Designing an antibody Fv against hemerythrin

The target is hemerythrin from Pseudomonadota: MSDSQSSAIPEIDIRNLVPVQRHAKIFEMVGSLKPGGAFVFINDHDPKPLHYQLEAEHPKQFSWTYLESGPHAWKIRIGKPAQ

The starting Fv, numbered sequentially along each chain, is: VH: QVQLQESGPGLVAPSQSLSITCTVSGFSLSINDVNWVRQPPGKGLEWLGMIEYNGKTYYNSALKSRLSISKDNSKSQVFLKMNSLHTDDTARYYCARFGFGGLDYWGQGTTVTVSS VL: DIVLTQSPASLSASVGETVTITCRASGNIKKYLAWYQQKQGKSPQLLVYYASRLADGVPSRFSGSGSGTQYSLKINSLQPDDFGSYYCQHLGKQSTFGGGTKLEIK

A model of the two together, with the target as the first chain:
């Protein structure tokens, strides 16, 4: 069993999108996640509405991890458990 | 259960103002955005504007000078005001929640008729 | 401002048929497009967002596709409850709806 860090998971910067488009893009990516998959997104503020809607509509189905918490950029990893 | 319900005046004279209240339940306005959409009889949907969870508002540019959207989070209410009504403003008015990249829950709508 | 042109404006089809409704945008909308169904006398219901993602609870016989300026909604094996009007919507700084497509029973 080897631990190799050969590539990063997908990372998207949504700061250039208007707010309604940020939701659409993020939930499209969430819907495309396979078990064990993940992606990272970068926002210009704490994306509380996205976080709350993800938990409200898909409780316990996804992980949410802050990789960076401001003050200039918020970086969040969303993951789907392997099983 | 997510619900939205519009309440409006029914009949309004031209040149007057329209006020409609959207009362929501099953979700919080402090973390959810709400949109307003209207539909004239026999015609298509027209977006009017929205108010974001943080209070920012966006309006249809063609109607912006006549529209105002506000809310009261503690009462779970969103308000639409439209000034200087014309008969062309006759329509069914909807409020709808924004979620998942679209308007995922809609009220039943309320009909407003602008007529002398 | 983006203008959305839906076609056809109306369409007749039988139960069990497959139909496609199109939505053409006046400029590149980068898949920020939703589809709605409105049954007669009722409020619209979200079917698809981001051009191709089905909303929760929407049957898999509905599918959305497209990119750039050209988008489509496909309905396989039409059911009696599928007859009604369909609208596309672009989500941006200004949100706009298409003119609608009325799907009638043949």
């Amino acid at each position: 069993m080897s631990d190799s860090q050969s590539s990063a998971i997908p990372e998207i910067d949504i700061r250039n999108l208007v707010p309604v488009q940020r939701h659409a893009k993020i939930f499209e990516m969430v819907g495309s996640l396979k078990p064990g998959g993940a992606f990272v997104f970068i926002n210009d503020h704490d994306p509380k509405p996205l976080h709350y809607q993800l938990e409200a509509e898909h409780p316990k189905q996804f992980s949410w991890t802050y990789l960076e918490s401001g003050p200039h950029a918020w970086k969040i990893r969303i993951g789907k458990p392997a099983q | 259960q997510v619900q939205l319900q519009e309440s409006g005046p029914g009949l309004v004279a031209p040149s007057q103002s329209l006020s409609i209240t959207c009362t929501v339940s099953g979700f919080s306005l402090s973390i959810n955005d709400v949109n307003w959409v209207r539909q004239p009889p026999g015609k298509g949907l027209e977006w009017l504007g929205m108010i974001e969870y943080n209070g920012k508002t966006y309006y249809n540019s063609a109607l912006k000078s006549r529209l105002s959207i506000s809310k009261d989070n503690s009462k779970s209410q969103v308000f639409l005001k439209m000034n200087s009504l014309h008969t062309d403003d006759t329509a069914r008015y909807y409020c709808a929640r924004f979620g998942f990249g679209g308007l995922d829950y809609w009220g039943q709508g309320t009909t407003v008729t602008v007529s002398s | 401002d983006i203008v959305l042109t839906q076609s056809p404006a109306s369409l007749s089809a039988s139960v069990g048929e497959t139909v496609t409704i199109t939505c053409r945008a006046s400029g590149n909308i980068k898949k920020y497009l939703a589809w709605y169904q409105q049954k007669q006398g009722k409020s619209p219901q979200l079917l698809v967002y981001y051009a191709s993602r089905l909303a929760d609870g929407v049957p898999s016989r509905f599918s959305g596709s497209g990119s750039g300026t050209q988008y489509s909604l496909k309905i396989n094996s039409l059911q009696p409850d599928d007859f009604g009007s369909y609208y596309c919507q672009h989500l941006g700084k200004q949100s706009t709806f298409g003119g609608g497509t009325k799907l009638e029973i043949k």

All structures and outcomes here come from computational predictions assessed at the binding interface, not from measurements.

Q: What does heavy N32Y, in CDR-H1, do to the starting design?

A: It is predicted to improve binding. The asparagine has no consistent partner, whereas the longer tyrosine rests against target Q53 and hydrogen-bonds to target E57. A ring tipped with a hydroxyl seems well suited to this polar stretch of helix. The heavy I31 backbone also gains a hydrogen bond to target Q53, and light D56 no longer sits near the like-charged target E57. This candidate becomes the running best.

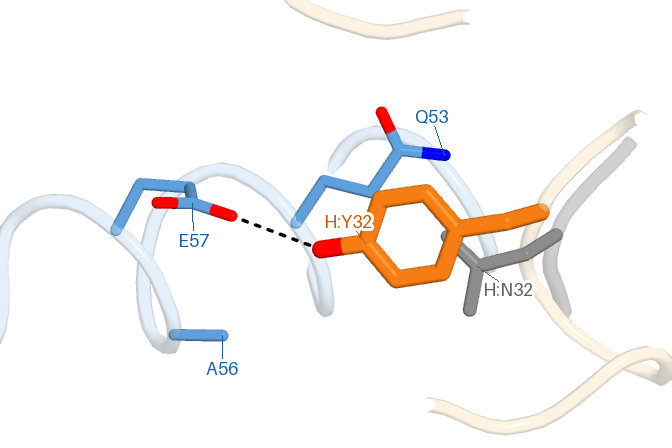
Heavy N32Y is shown with the old side chain in gray, the new one in orange and target Q53, A56 and E57 in blue. Dashes in these pictures mark polar contacts in a single prediction; the text counts only contacts that most of the models share.

Q: What happens when light Y32F removes a hydroxyl from CDR-L1?

A: Predicted binding is essentially unchanged. Phenylalanine keeps the tyrosine's contacts with target L17, Q21 and A24 and adds target K25, suggesting that the hydroxyl is dispensable. The running best stays as it is.

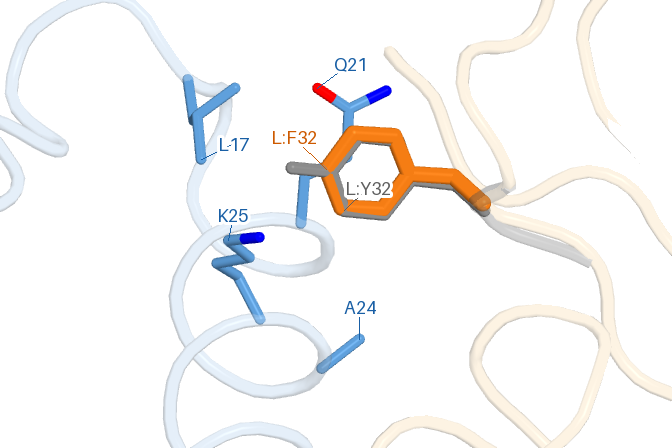
Light Y32F is shown with target L17, Q21, A24 and K25.

Q: How does light L91D, in CDR-L3, fare?

A: This candidate is predicted to bind far worse and is dropped. The leucine's backbone hydrogen-bonds to target Q21. With aspartate, the complex cannot be modelled reliably, so there are no new contacts to compare. A charge may be poorly tolerated in place of a hydrophobic side chain here, but that is conjecture.

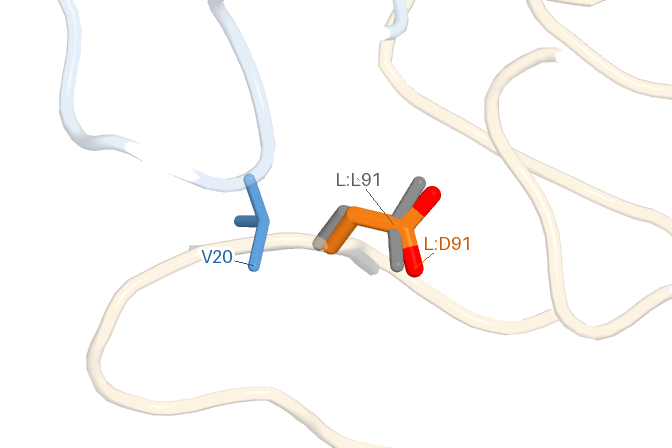
Light L91D is shown with target V20.

Q: What is the effect of heavy I31T/Y32N in CDR-H1?

A: The pair is expected to reduce affinity and is not kept. Heavy I31 touches target P49, Y52 and Q53, with a backbone hydrogen bond to the last, while the smaller threonine retains only target Y52. Restoring heavy N32 gives up the tyrosine's contacts with target Q53 and E57. That reversal probably contributes, given the first candidate, but the threonine's share is unknown.

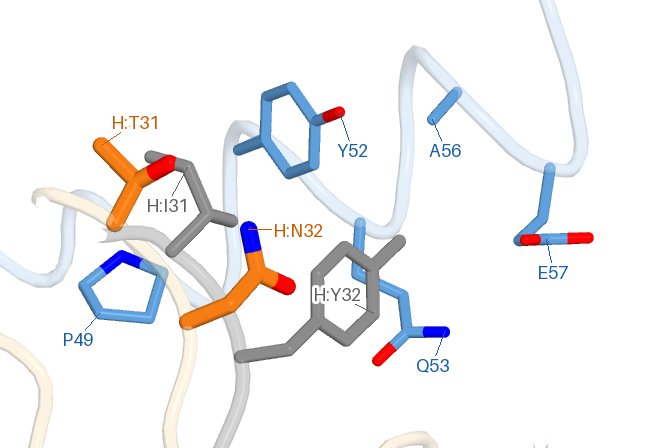
Heavy I31T/Y32N is shown with target P49, Y52, Q53, A56 and E57.

Q: What follows from heavy Y53H in CDR-H2?

A: The candidate is predicted to bind about as well as the running best, which stands. Either ring lies against target P49, so the proline appears to have little preference between them.

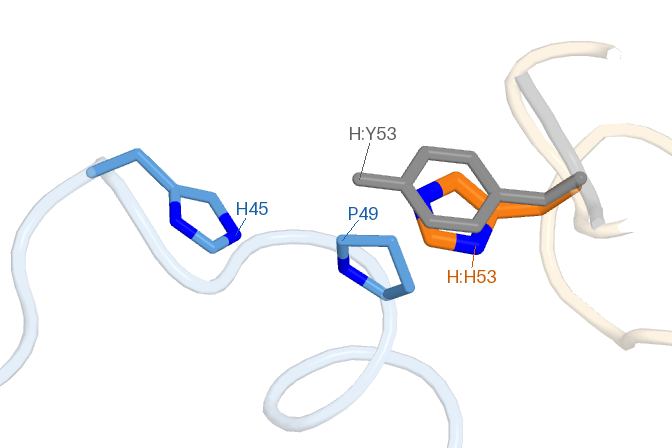
Heavy Y53H is shown with target H45 and P49.

Q: How does the Fv respond to heavy D33F/light Y32F, in CDR-H1 and CDR-L1?

A: These mutations are predicted to boost binding, and both enter the running best. Heavy D33 makes no lasting contact, but phenylalanine there meets target P19, V20 and H23, whose rings and hydrocarbon surfaces plausibly suit it better than a charge. Light F32 keeps the tyrosine's contacts with target L17, Q21 and A24. Since light Y32F alone is neutral, heavy D33F is the likely source of the gain.

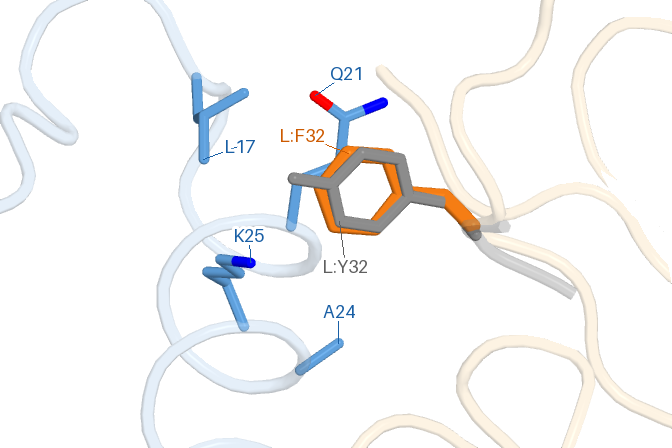
Light Y32F is shown beside target L17, Q21, A24 and K25.

Q: What comes of heavy F98V/light L91F, in CDR-H3 and CDR-L3?

A: Expected affinity hardly moves, so neither mutation is adopted. Heavy F98 sits against target V20 and H23, whereas valine only grazes target V20 and Q53. Light F91 preserves the backbone hydrogen bond to target Q21 and adds packing with target V20, Q21 and A24. Elsewhere, heavy F100 reaches target H58, heavy D104 nears the like-charged target E57, and heavy I31 loses its backbone hydrogen bond. Gains and losses may cancel.

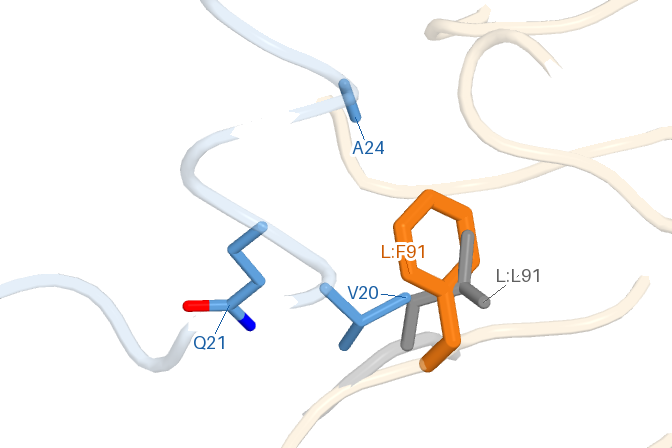
Light L91F is shown with target V20, Q21 and A24.

Q: What does heavy F33D/light R53K, in CDR-H1 and CDR-L2, do?

A: It is predicted to impair binding and is set aside. Aspartate forfeits the ring's contacts with target P19, V20 and H23. Light R53 lies against target G31 and hydrogen-bonds to target S32, while lysine touches target E28 instead. Losing heavy F33 probably matters, given its earlier effect, but the lysine is not tested alone.

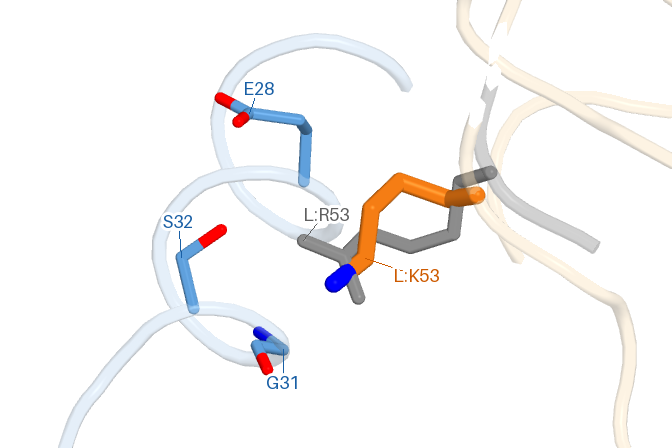
Light R53K is shown with target E28, G31 and S32.

Q: How does light K93Y, in CDR-L3, compare with the running best?

A: By the model, it is about equally likely to bind. Lysine and tyrosine both contact target V18, a loop residue that seems as content with the lysine's hydrocarbon stem as with a ring. The lysine stays.

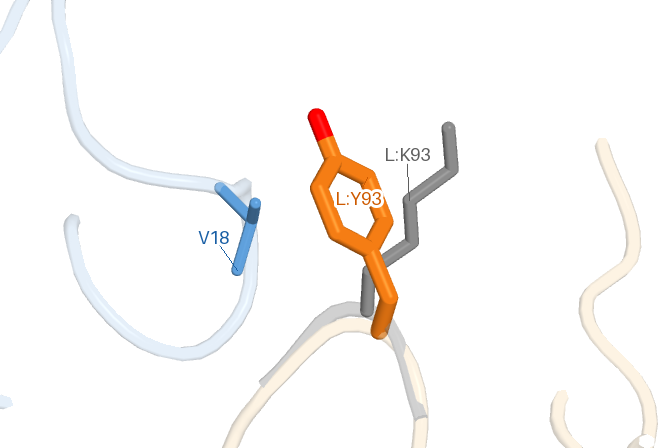
Light K93Y is shown with target V18.

Q: What happens with light F32L in CDR-L1?

A: The mutation is predicted to diminish binding. Phenylalanine spans target L17, Q21 and A24, but leucine reaches only target Q21. Because tyrosine also covers this patch, the position appears to need the breadth of an aromatic ring beyond simple hydrophobicity. Light F32 remains.

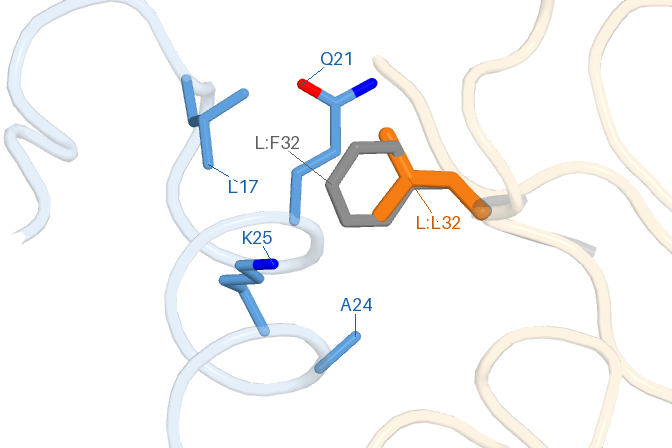
Light F32L is shown with target L17, Q21, A24 and K25.

Q: What is the result of heavy Y53T/G101R, in CDR-H2 and CDR-H3?

A: Predicted binding stays level, and the running best is unchanged. Where glycine only brushes target A24, arginine contacts target F27, forms a salt bridge with target E57 and hydrogen-bonds to target H58. Threonine, however, gives up the tyrosine's contact with target P49 and just skims target Q53. Nearby packing also shifts, with heavy I31 trading target Y52 for A56 and heavy F33 losing target P19. These effects may offset one another.

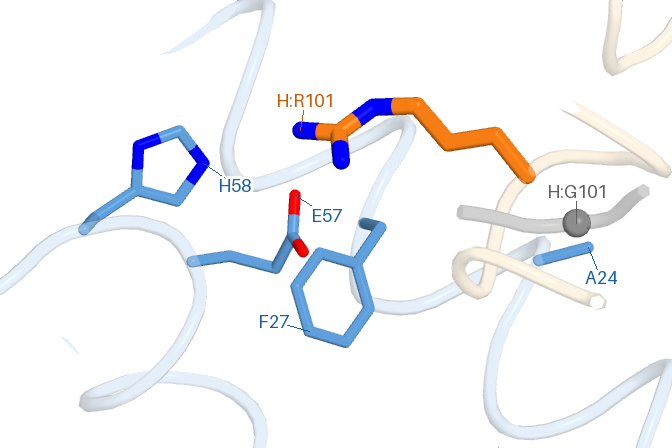
Heavy G101R is shown with target A24, F27, E57 and H58.

Q: How does heavy F100I/light F32Y, in CDR-H3 and CDR-L1, turn out?

A: No clear change in affinity is expected, and the pair is not carried forward. Isoleucine keeps the phenylalanine's contacts with target F27 and E57 and adds a hydrogen bond between its backbone and that of target A24, so a ring may be optional here. Light Y32 covers the same patch as phenylalanine, plus target K25. Heavy D104 comes near target E57, a possible source of repulsion.

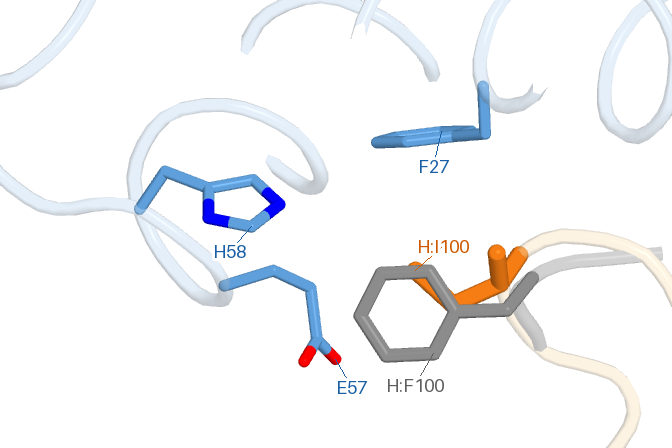
Heavy F100I is shown with target F27, E57 and H58.

Q: What does heavy I31Y/light G92S, in CDR-H1 and CDR-L3, do?

A: The pair is expected to enhance affinity and joins the running best. Like isoleucine, heavy Y31 contacts target Y52 and hydrogen-bonds through its backbone to target Q53. Like glycine, light S92 only grazes target V18, V20 and Q21. These contacts do not explain the gain, and neither mutation can be credited alone.

The benefit may be indirect. Heavy Y32 now meets target Y52, the backbones of heavy F100 and target A24 hydrogen-bond, and light Y49 hydrogen-bonds to the backbone of target F27, although heavy F33 loses target H23.

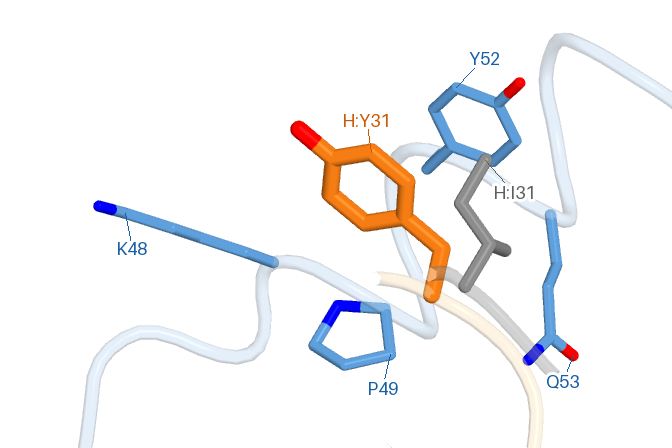
Heavy I31Y is shown with target K48, P49, Y52 and Q53.

Q: What follows from heavy S28R/light F32V, in CDR-H1 and CDR-L1?

A: By the model, this candidate is less likely to bind, so it is dropped. Arginine lies against target Y52, which serine scarcely reaches, but valine keeps only target Q21 and loses target L17 and A24. Light Y49 and Y50 also lose their hydrogen bonds to the target. The resemblance to light F32L points toward the missing ring, though the arginine's effect is not isolated.

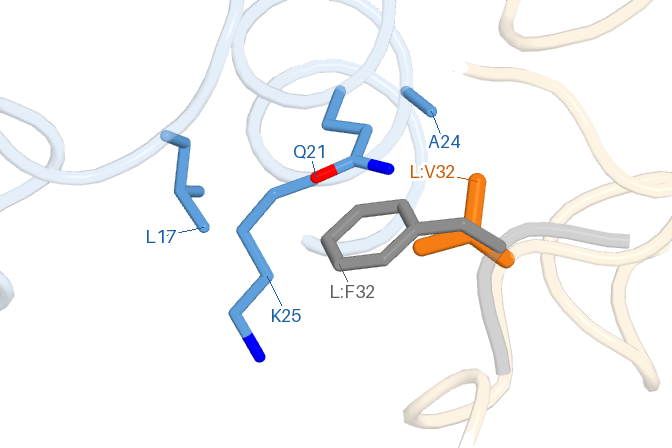
Light F32V is shown with target L17, Q21, A24 and K25.

Q: What is the effect of light Y50L in CDR-L2?

A: The candidate is predicted to bind worse and is not kept. Leucine still touches target A24 and E28 but lacks the tyrosine's packing and hydrogen bond with target K25. Light R53 picks up contact with target E28 as light Y49 loses it, and the hydrogen bonds from heavy F100 and light Y49 to the target backbone disappear. The tyrosine may both hold target K25 and steady its neighbours.

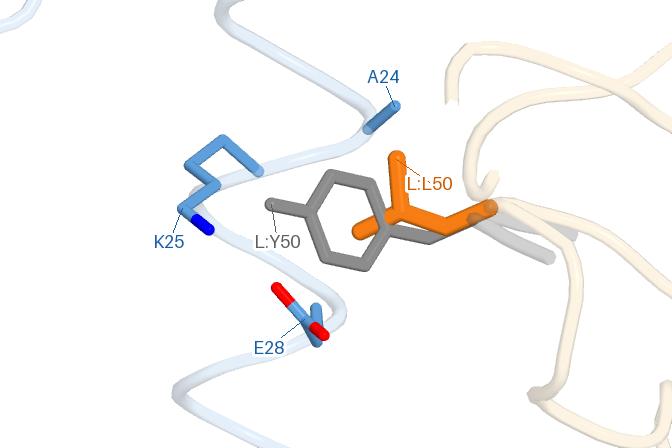
Light Y50L is shown with target A24, K25 and E28.

The best design overall carries heavy I31Y/N32Y/D33F and light Y32F/G92S. It is predicted to bind far better than the start, and its interface is modelled with confidence.

Its sequence is: VH: QVQLQESGPGLVAPSQSLSITCTVSGFSLSYYFVNWVRQPPGKGLEWLGMIEYNGKTYYNSALKSRLSISKDNSKSQVFLKMNSLHTDDTARYYCARFGFGGLDYWGQGTTVTVSS VL: DIVLTQSPASLSASVGETVTITCRASGNIKKFLAWYQQKQGKSPQLLVYYASRLADGVPSRFSGSGSGTQYSLKINSLQPDDFGSYYCQHLSKQSTFGGGTKLEIK

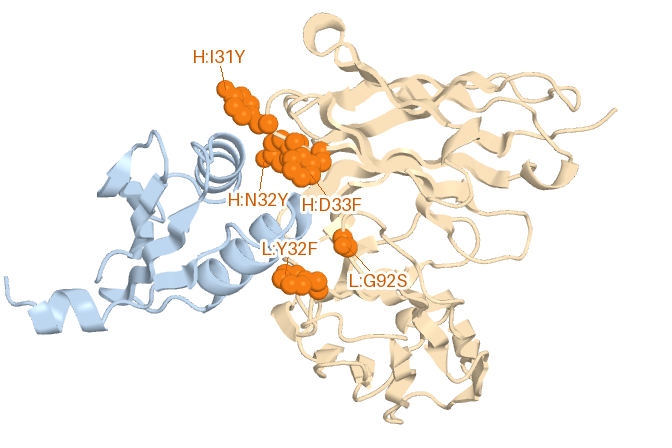
The final complex is shown with the target in pale blue, the binder in pale orange and the side chains that differ from the start as orange spheres.

Against this target, the predictions favor aromatic side chains laid across its helices. In CDR-H1, they favor tyrosine at heavy 32 to reach target Q53 and E57, and phenylalanine at heavy 33 to cover target P19 and V20. Heavy Y31, against target Y52, is supported only together with light S92. Light 32 does best with phenylalanine or tyrosine over target L17, Q21 and A24, and light 50 with tyrosine to hydrogen-bond to target K25.

The modelled interface also retains a bulky hydrophobic residue at heavy 100 against target F27, heavy F98 against target V20 and H23, light R53 near target E28, G31 and S32, and a salt bridge from the untested heavy R97 to target E57. Heavy 53 and light 93 appear more tolerant. The predictions argue against aspartate at light 91 above all, and also against replacing the rings at light 32 or 50 with smaller aliphatic side chains or returning heavy 32 and 33 to short polar ones.